# Mutations in a nanobody against dinitrogenase iron-molybdenum cofactor

The target is the dinitrogenase iron-molybdenum cofactor protein from Eubacteriales.

Target sequence: MKIAVTYENEQIFQHFGHCEAFKVYEVENSKVLSSQVVGTGGSGHEALAVFLKNLGVETLICGGIGGGARTALAQAGIELYPGASGNADEAVDALLKGNLAYDPDTMCNHHHEGGEHSCHGHGGSCSH

Starting nanobody, numbered sequentially along its chain: QVQLVESGGGLVQPGGSLRLSCAASGFPVSKALMTWVRQAPGKGPEWIADIILRLPKYRDDSTKGRFTISRDNAKNTLYLQMTSLKPEDTALYYCTARGGIRSLGDEATEYRGPGTQVTVSS

In silico complex, binder last:
């Protein structure tokens, strides 16, 4: 399966809508088999969601992310782990071990309750 | 509120089959590392299998040959299908969850259900 991380200089990039690259990890048996940094060629949450879907990505780790991007990723069938930070490779390893620090409520969509009670989730920031 | 509730245990003859369920609420099983653990009287807990995303992992090849971990994301439920049951499989079986809920600390909080008893006896 394929896991992507919003990526810049070994780190999780914090602004989904401005993301210029993803690191895409091929994972099997809870182990990373390979990884590749791929440039997006564009921006905007709808274009980025289509880009990830066309790569066969099933799961995304990111930092800050807005409501429009969440909707686009959900429509693409991509499982989302938002509000993460730090080293990208370490984040993927942590996810596979159930240890990833992330915030499902990291949303700045003021029209969406999120069911999780806040768009300003702890440790998170709004981004486009 | 996170809650895990196991069911499907009971008394079964050697060679029989059971399917255990772990119904989850308060978080999506699809995002968590979900685990089955068993504990026989007088013994420590024994890790059986876990699943993260669509990636199952088993304690060993013998466990993989008789037990199957799975989940239904729409029902928010984890399963353990057990076959060819032996008296040594007699234990309290419980599920745990980690990483499916927002973490405010350094480590993901681990949640555990009360368990369901499996007794394999003639």
């Amino acid at each position: 399966m394929k896991i992507a991380v919003t990526y810049e200089n070994e780190q999780i990039f914090q602004h989904f809508g401005h993301c210029e690259a993803f690191k895409v990890y091929e994972v099997e048996n809870s182990k990373v088999l390979s990884s590749q940094v791929v440039g997006t060629g564009g921006s905007g949450h709808e274009a980025l969601a289509v880009f990830l879907k066309n790569l066969g990505v099933e799961t995304l780790i990111c930092g800050g992310i807005g409501g429009g991007a969440r909707t686009a990723l959900a429509q693409a069938g991509i499982e989302l782990y938002p509000g993460a930070s730090g080293n990208a490779d370490e984040a993927v390893d942590a996810l596979l071990k159930g240890n990833l620090a992330y915030d499902p409520d990291t949303m700045c969509n003021h029209h969406h309750e999120g069911g999780e009670h806040s768009c300003h989730g702890h440790g998170g920031s709004c981004s486009h | 509120q996170v809650q895990l509730v196991e069911s499907g245990g009971g008394l079964v003859q050697p060679g029989g089959s059971l399917r255990l369920s772990c119904a989850a609420s308060g978080f999506p099983v699809s995002k968590a590392l979900m685990t089955w653990v068993r504990q026989a009287p007088g013994k420590g807990p024994e890790w059986i299998a876990d699943i993260i995303l669509r990636l199952p992992k088993y304690r060993d090849d013998s466990t993989k040959g008789r037990f199957t971990i799975s989940r239904d994301n729409a029902k928010n439920t984890l399963y353990l299908q057990m076959t060819s049951l032996k008296p040594e499989d007699t234990a309290l079986y419980y599920c745990t969850a980690r990483g499916g809920i927002r973490s405010l600390g350094d480590e993901a909080t681990e949640y555990r259900g009360p368990g369901t008893q499996v007794t394999v006896s003639s």

All structures and effects on binding here come from computation, not experiment.

1. How does L53Y + L104V compare with the starting design, the first reference? It is predicted to diminish binding greatly. In the reference, Leu53 of CDR2 rests against the target's Met1, Ile3 and Tyr81, while Leu104 of CDR3 has no lasting contact. The variant cannot be placed reliably, perhaps because tyrosine is too bulky for that hydrophobic patch.

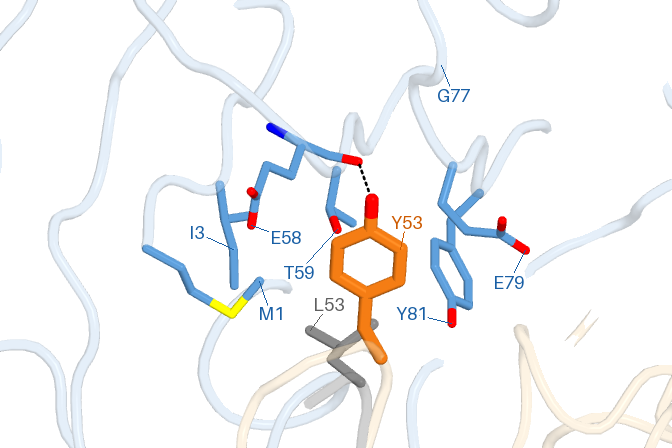
L53Y near the target's Met1, Ile3 and Tyr81, with the old side chain gray, the new one orange and target residues blue. Only one of the repeated predictions is pictured each time, with dashes for its possible hydrogen bonds; some don't hold up in repeat predictions, and the text doesn't count them.

2. What does K31M + I52W do? The pair is predicted to diminish binding sharply, leaving the binding geometry uncertain. Lys31 of CDR1 forms a salt bridge with the target's Glu79, which methionine cannot make. Ile52 of CDR2 lies against the target's Leu96, where tryptophan may lack room.

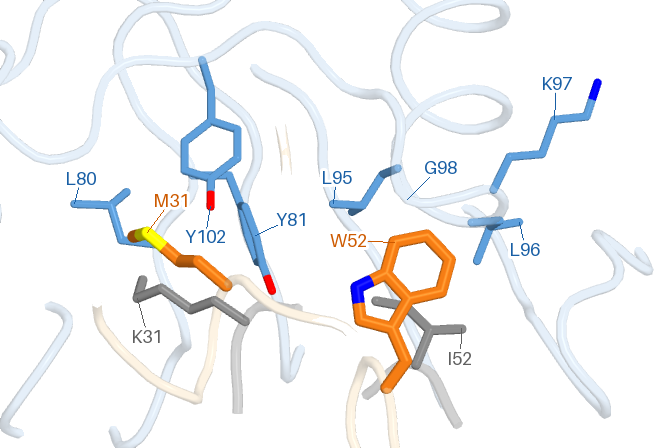
K31M + I52W beside the target's Leu80, Tyr81 and Leu96.

3. How does I52P + R102L fare? It is predicted to diminish binding severely, and no dependable complex emerges. Proline may distort CDR2 where it meets the target's Leu96, and leucine cannot reproduce the salt bridges from CDR3's Arg102 to the target's Asp103 and Asp105.

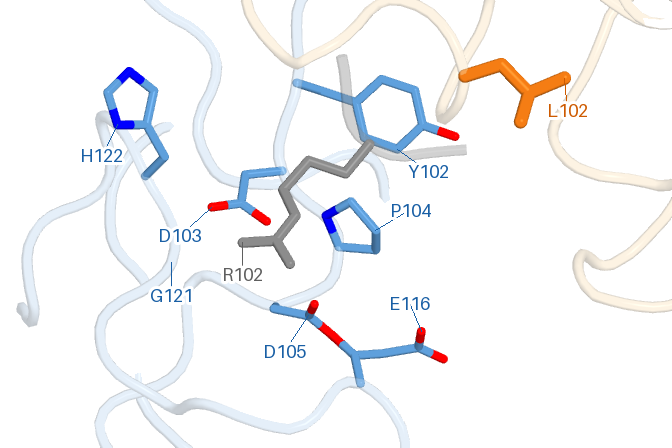
R102L, overlaid on the reference pose, near the target's Asp103, Pro104 and Asp105.

4. What follows from I52L + R54G? These CDR2 mutations are predicted to diminish binding greatly. Leucine reshapes the side chain facing the target's Leu96, and glycine removes the one that pairs with its Glu58. The variant's placement is uncertain, and either change could be responsible.

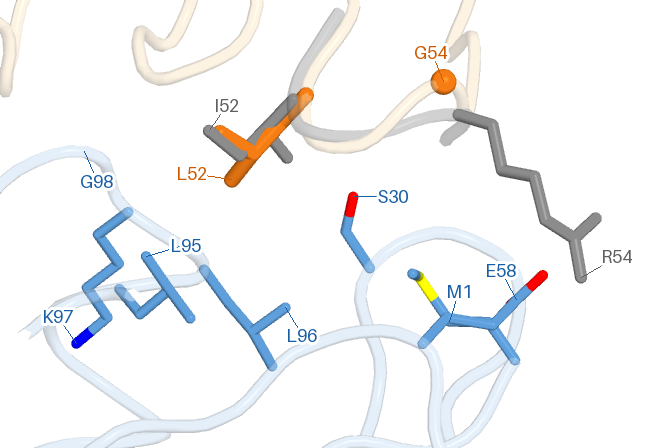
I52L + R54G with the target's Met1, Glu58 and Leu96.

5. Does R54I + R98Y help or hurt? It is predicted to diminish binding steeply, with no trustworthy pose. Isoleucine cannot form a salt bridge with the target's Glu58, and tyrosine may miss the hydrogen bond that CDR3's Arg98 gives to the backbone of the target's Lys97.

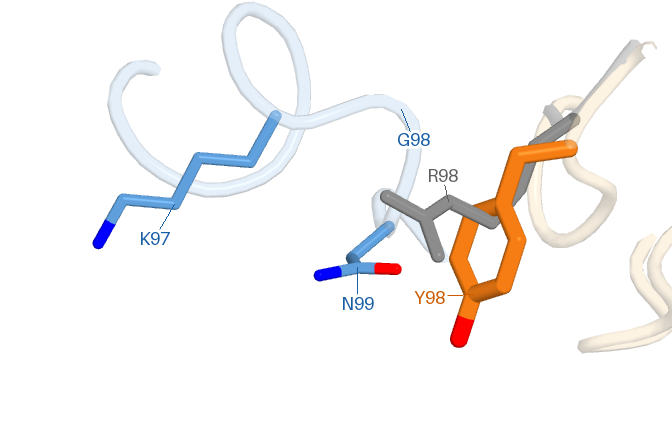
R98Y, overlaid on the reference pose, beside the target's Lys97, Gly98 and Asn99.

6. What about L53I + S103G? This variant is predicted to diminish binding greatly, and its contacts cannot be assigned. Isoleucine branches closer to the backbone than leucine and may fit the target's Met1, Ile3 and Tyr81 poorly. The binder's Ser103 only grazes the target's Tyr102, but glycine there could loosen CDR3.

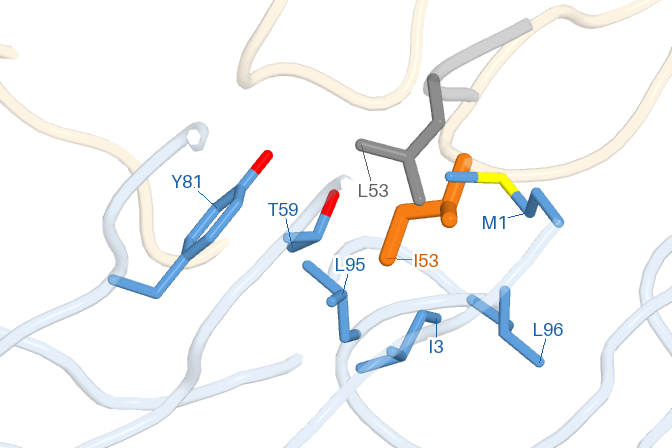
L53I, overlaid on the reference pose, among the target's Met1, Ile3 and Tyr81.

7. What is the effect of L55M + G99E? It is predicted to boost binding and becomes the reference. CDR2's Leu55 meets only the target's Met1, whereas the longer Met55 also reaches Val27, Glu28 and Ser30, a plausible source of the gain. In CDR3, the backbone hydrogen bond to the target's Tyr102 passes from position 99 to Gly100, and Ile101 settles against that tyrosine. Salt bridges to the target's Glu79 and Asp103 are lost.

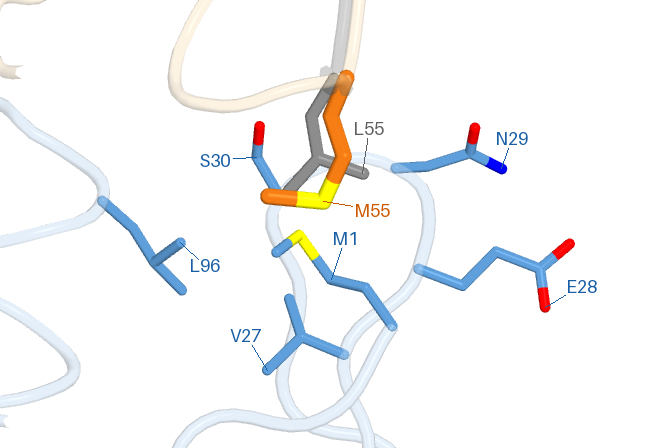
L55M near the target's Met1, Val27, Glu28 and Ser30.

8. How does R98E + G100L compare? These CDR3 mutations are predicted to diminish binding sharply, and the complex is poorly defined. Glutamate reverses the charge of a side chain that hydrogen-bonds to the target's Asn99. Leucine at 100 may disturb the backbone pairing with the target's Tyr102.

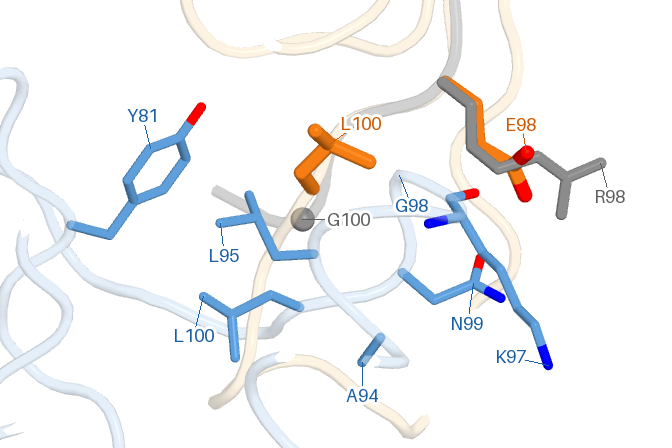
R98E + G100L, overlaid on the reference pose, near the target's Gly98, Asn99 and Leu100.

9. What happens with L33W + R54G? The pair is predicted to diminish binding greatly, with no reliable placement. CDR1's Leu33 only brushes the target's Lys97 and Gly98, as CDR2's Arg54 now does its Met1 and Glu58. Such light contacts do not explain so large a loss.

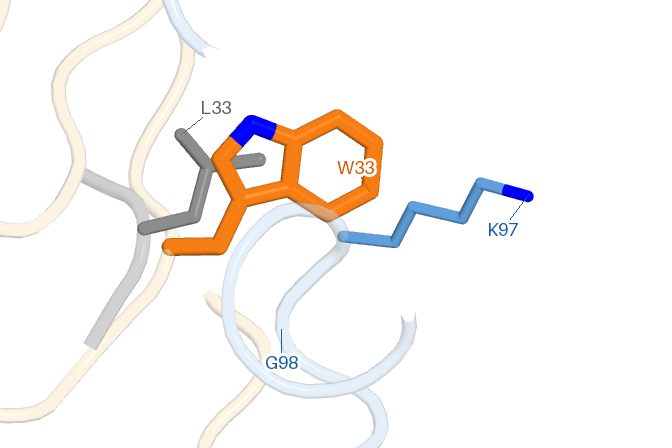
L33W beside the target's Lys97 and Gly98.

10. Does S30K + R102K help or hurt? It is predicted to boost binding, and both mutations join the reference. In CDR1, Lys30 replaces a hydrogen bond to the target's Glu79 with a salt bridge, and Lys31 regains its own bridge to that acid. CDR3's Lys102 keeps arginine's contacts with the target's Ala101 and Tyr102 and adds a hydrogen bond to its Gly83 backbone. Either site could supply the gain.

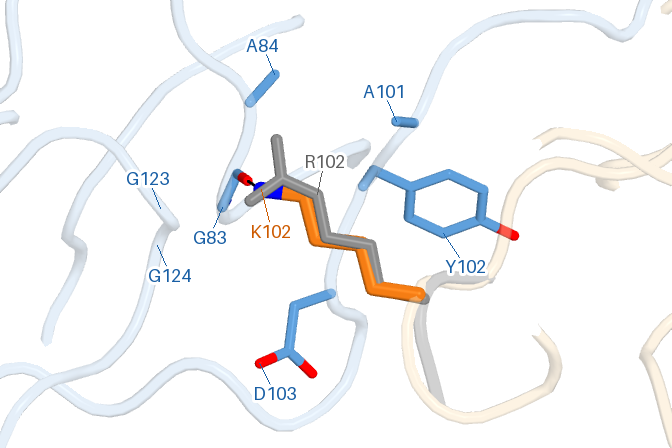
R102K with the target's Gly83, Ala101 and Tyr102.

11. What does K30S + M55L do? Restoring these starting residues is predicted to diminish binding. The binder's Ser30 gives up the salt bridge with the target's Glu79, and its Leu55 reaches the target's Met1 but no longer Val27 or Ser30. Lost charge and lost reach may both matter.

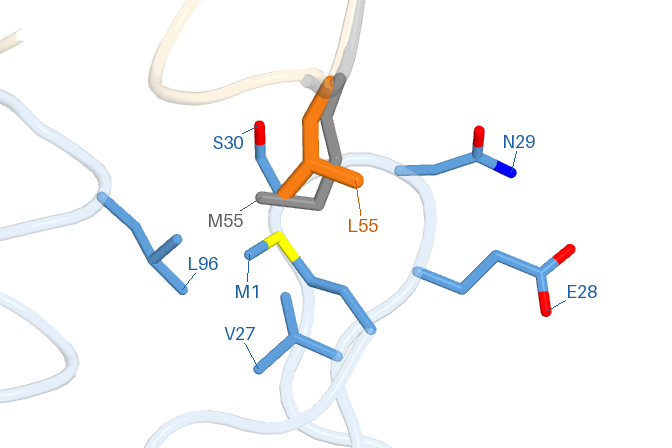
M55L near the target's Met1, Val27 and Ser30.

12. How does K57T + R98W fare? It is predicted to diminish binding severely, leaving the pose in doubt. CDR2's Lys57 hardly meets the target's Asn29, while CDR3's Arg98 lies against its Gly98. A rigid indole may fit there less well than a flexible arginine.

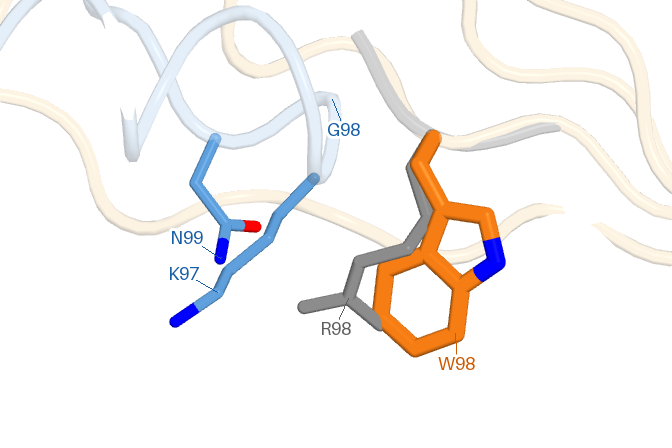
R98W, overlaid on the reference pose, beside the target's Lys97, Gly98 and Asn99.

13. What follows from M55L + E99M? This combination is predicted to diminish binding. The binder's Leu55 keeps the target's Met1 and Val27 but loses its Ser30, and the binder's Lys31 parts from the target's Tyr102. Position 99 skims the target's Gly98 with either side chain. Together with variant 11, this suggests a preference for methionine at 55, though neither isolates it.

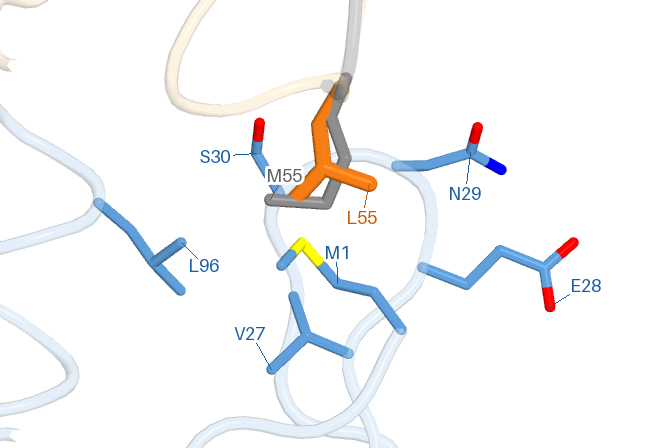
M55L with the target's Met1, Val27 and Ser30.

14. What is the effect of G100R + I101Y? The two CDR3 mutations are predicted to diminish binding greatly. Arg100 lies along the target's Asn99, Leu100 and Ala101 but lacks glycine's backbone hydrogen bond with Tyr102. The binder's Tyr101 meets the same partners as isoleucine, while its Lys102 loses the target's Gly83 and Ala101, suggesting that the loop shifts.

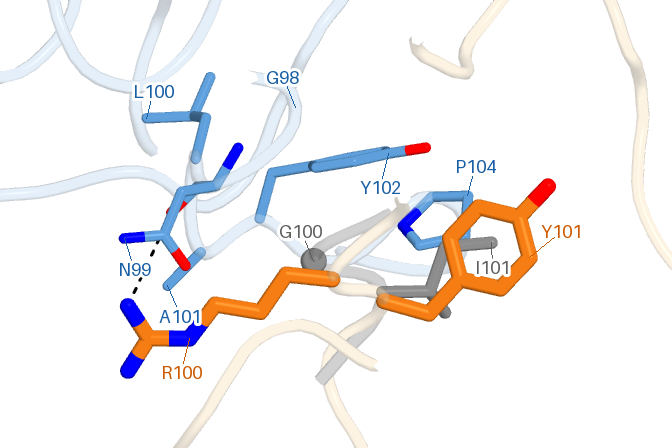
G100R + I101Y near the target's Asn99, Ala101, Tyr102 and Pro104.

15. What about K31I + R98H? It is predicted to diminish binding sharply. The binder's Ile31 still touches the target's Glu79 and Tyr81, but loses the salt bridge to Glu79 and the hydrogen bond to the Leu80 backbone. The binder's His98 keeps contact with the target's Gly98, so the missing amine at 31 seems the likelier cause.

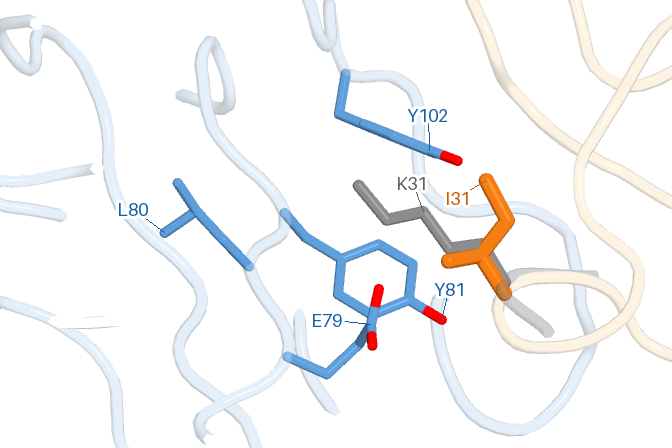
K31I beside the target's Glu79, Leu80 and Tyr81.

16. How does L33N + G100H compare? The variant is predicted to diminish binding greatly and has no convincing placement. Polar asparagine replaces a leucine that leans on the target's Lys97, and the histidine ring may obstruct CDR3's backbone pairing with the target's Tyr102.

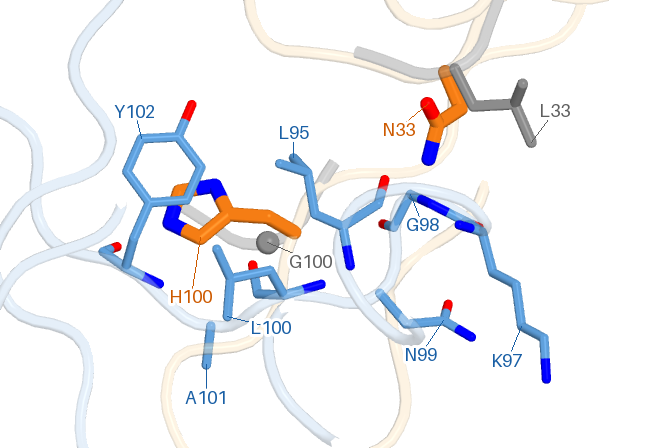
L33N + G100H, overlaid on the reference pose, near the target's Lys97, Asn99 and Tyr102.

17. What happens with K31R + G100R? It is predicted to boost binding and becomes the reference. CDR1's Arg31 keeps the salt bridge to the target's Glu79 and trades a hydrogen bond with Leu80 for one with Tyr102. CDR3's Arg100 stretches along the target's Asn99, Leu100 and Ala101, hydrogen-bonds to the Asn99 backbone and, unlike in variant 14, retains the backbone pairing with Tyr102. The binder's Lys102 also gains a hydrogen bond to the target's Ser85. The value of arginine at 100 thus appears to depend on the accompanying mutation.

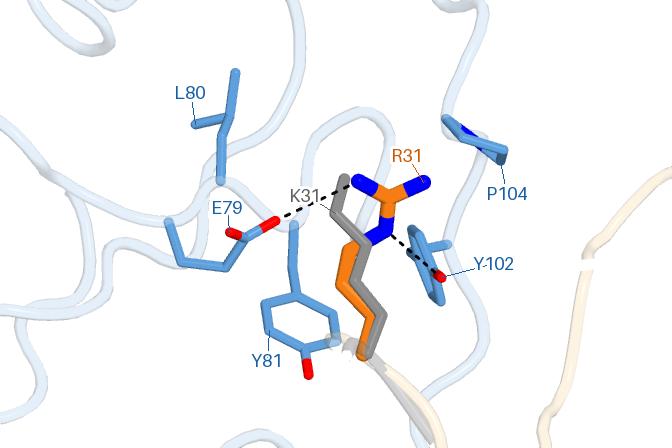
K31R with the target's Glu79, Tyr81 and Tyr102.

Variant 17 is the best design overall. It carries S30K + K31R + L55M + G99E + G100R + R102K, which together are predicted to boost binding greatly over the start, with a confidently modelled interface.

Final sequence: QVQLVESGGGLVQPGGSLRLSCAASGFPVKRALMTWVRQAPGKGPEWIADIILRMPKYRDDSTKGRFTISRDNAKNTLYLQMTSLKPEDTALYYCTARERIKSLGDEATEYRGPGTQVTVSS

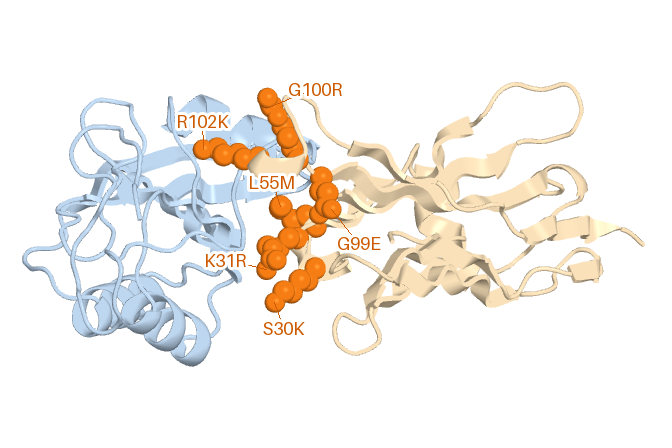
The whole final complex, with the target pale blue, the binder pale orange and side chains that differ from the start as orange spheres.

Because mutations come in pairs, preferences at single positions are inferences. In CDR1, the predictions favor positive side chains at 30 and 31, facing the target's Glu79, and leucine at 33. In CDR2, they favor hydrophobic Ile52, Leu53 and Met55 against the target's Met1, Val27, Tyr81, Leu95 and Leu96, with Arg54 opposite its Glu58. In CDR3, they favor long, basic Arg98, Arg100 and Lys102, which hydrogen-bond to the target's backbone, along with Ile101 and main-chain pairing from 100 and 102 to the target's Tyr102. They disfavor variants that remove the charge at 31 or 54, replace Arg98, reshape 52 or 53 even conservatively, or put leucine or histidine at 100.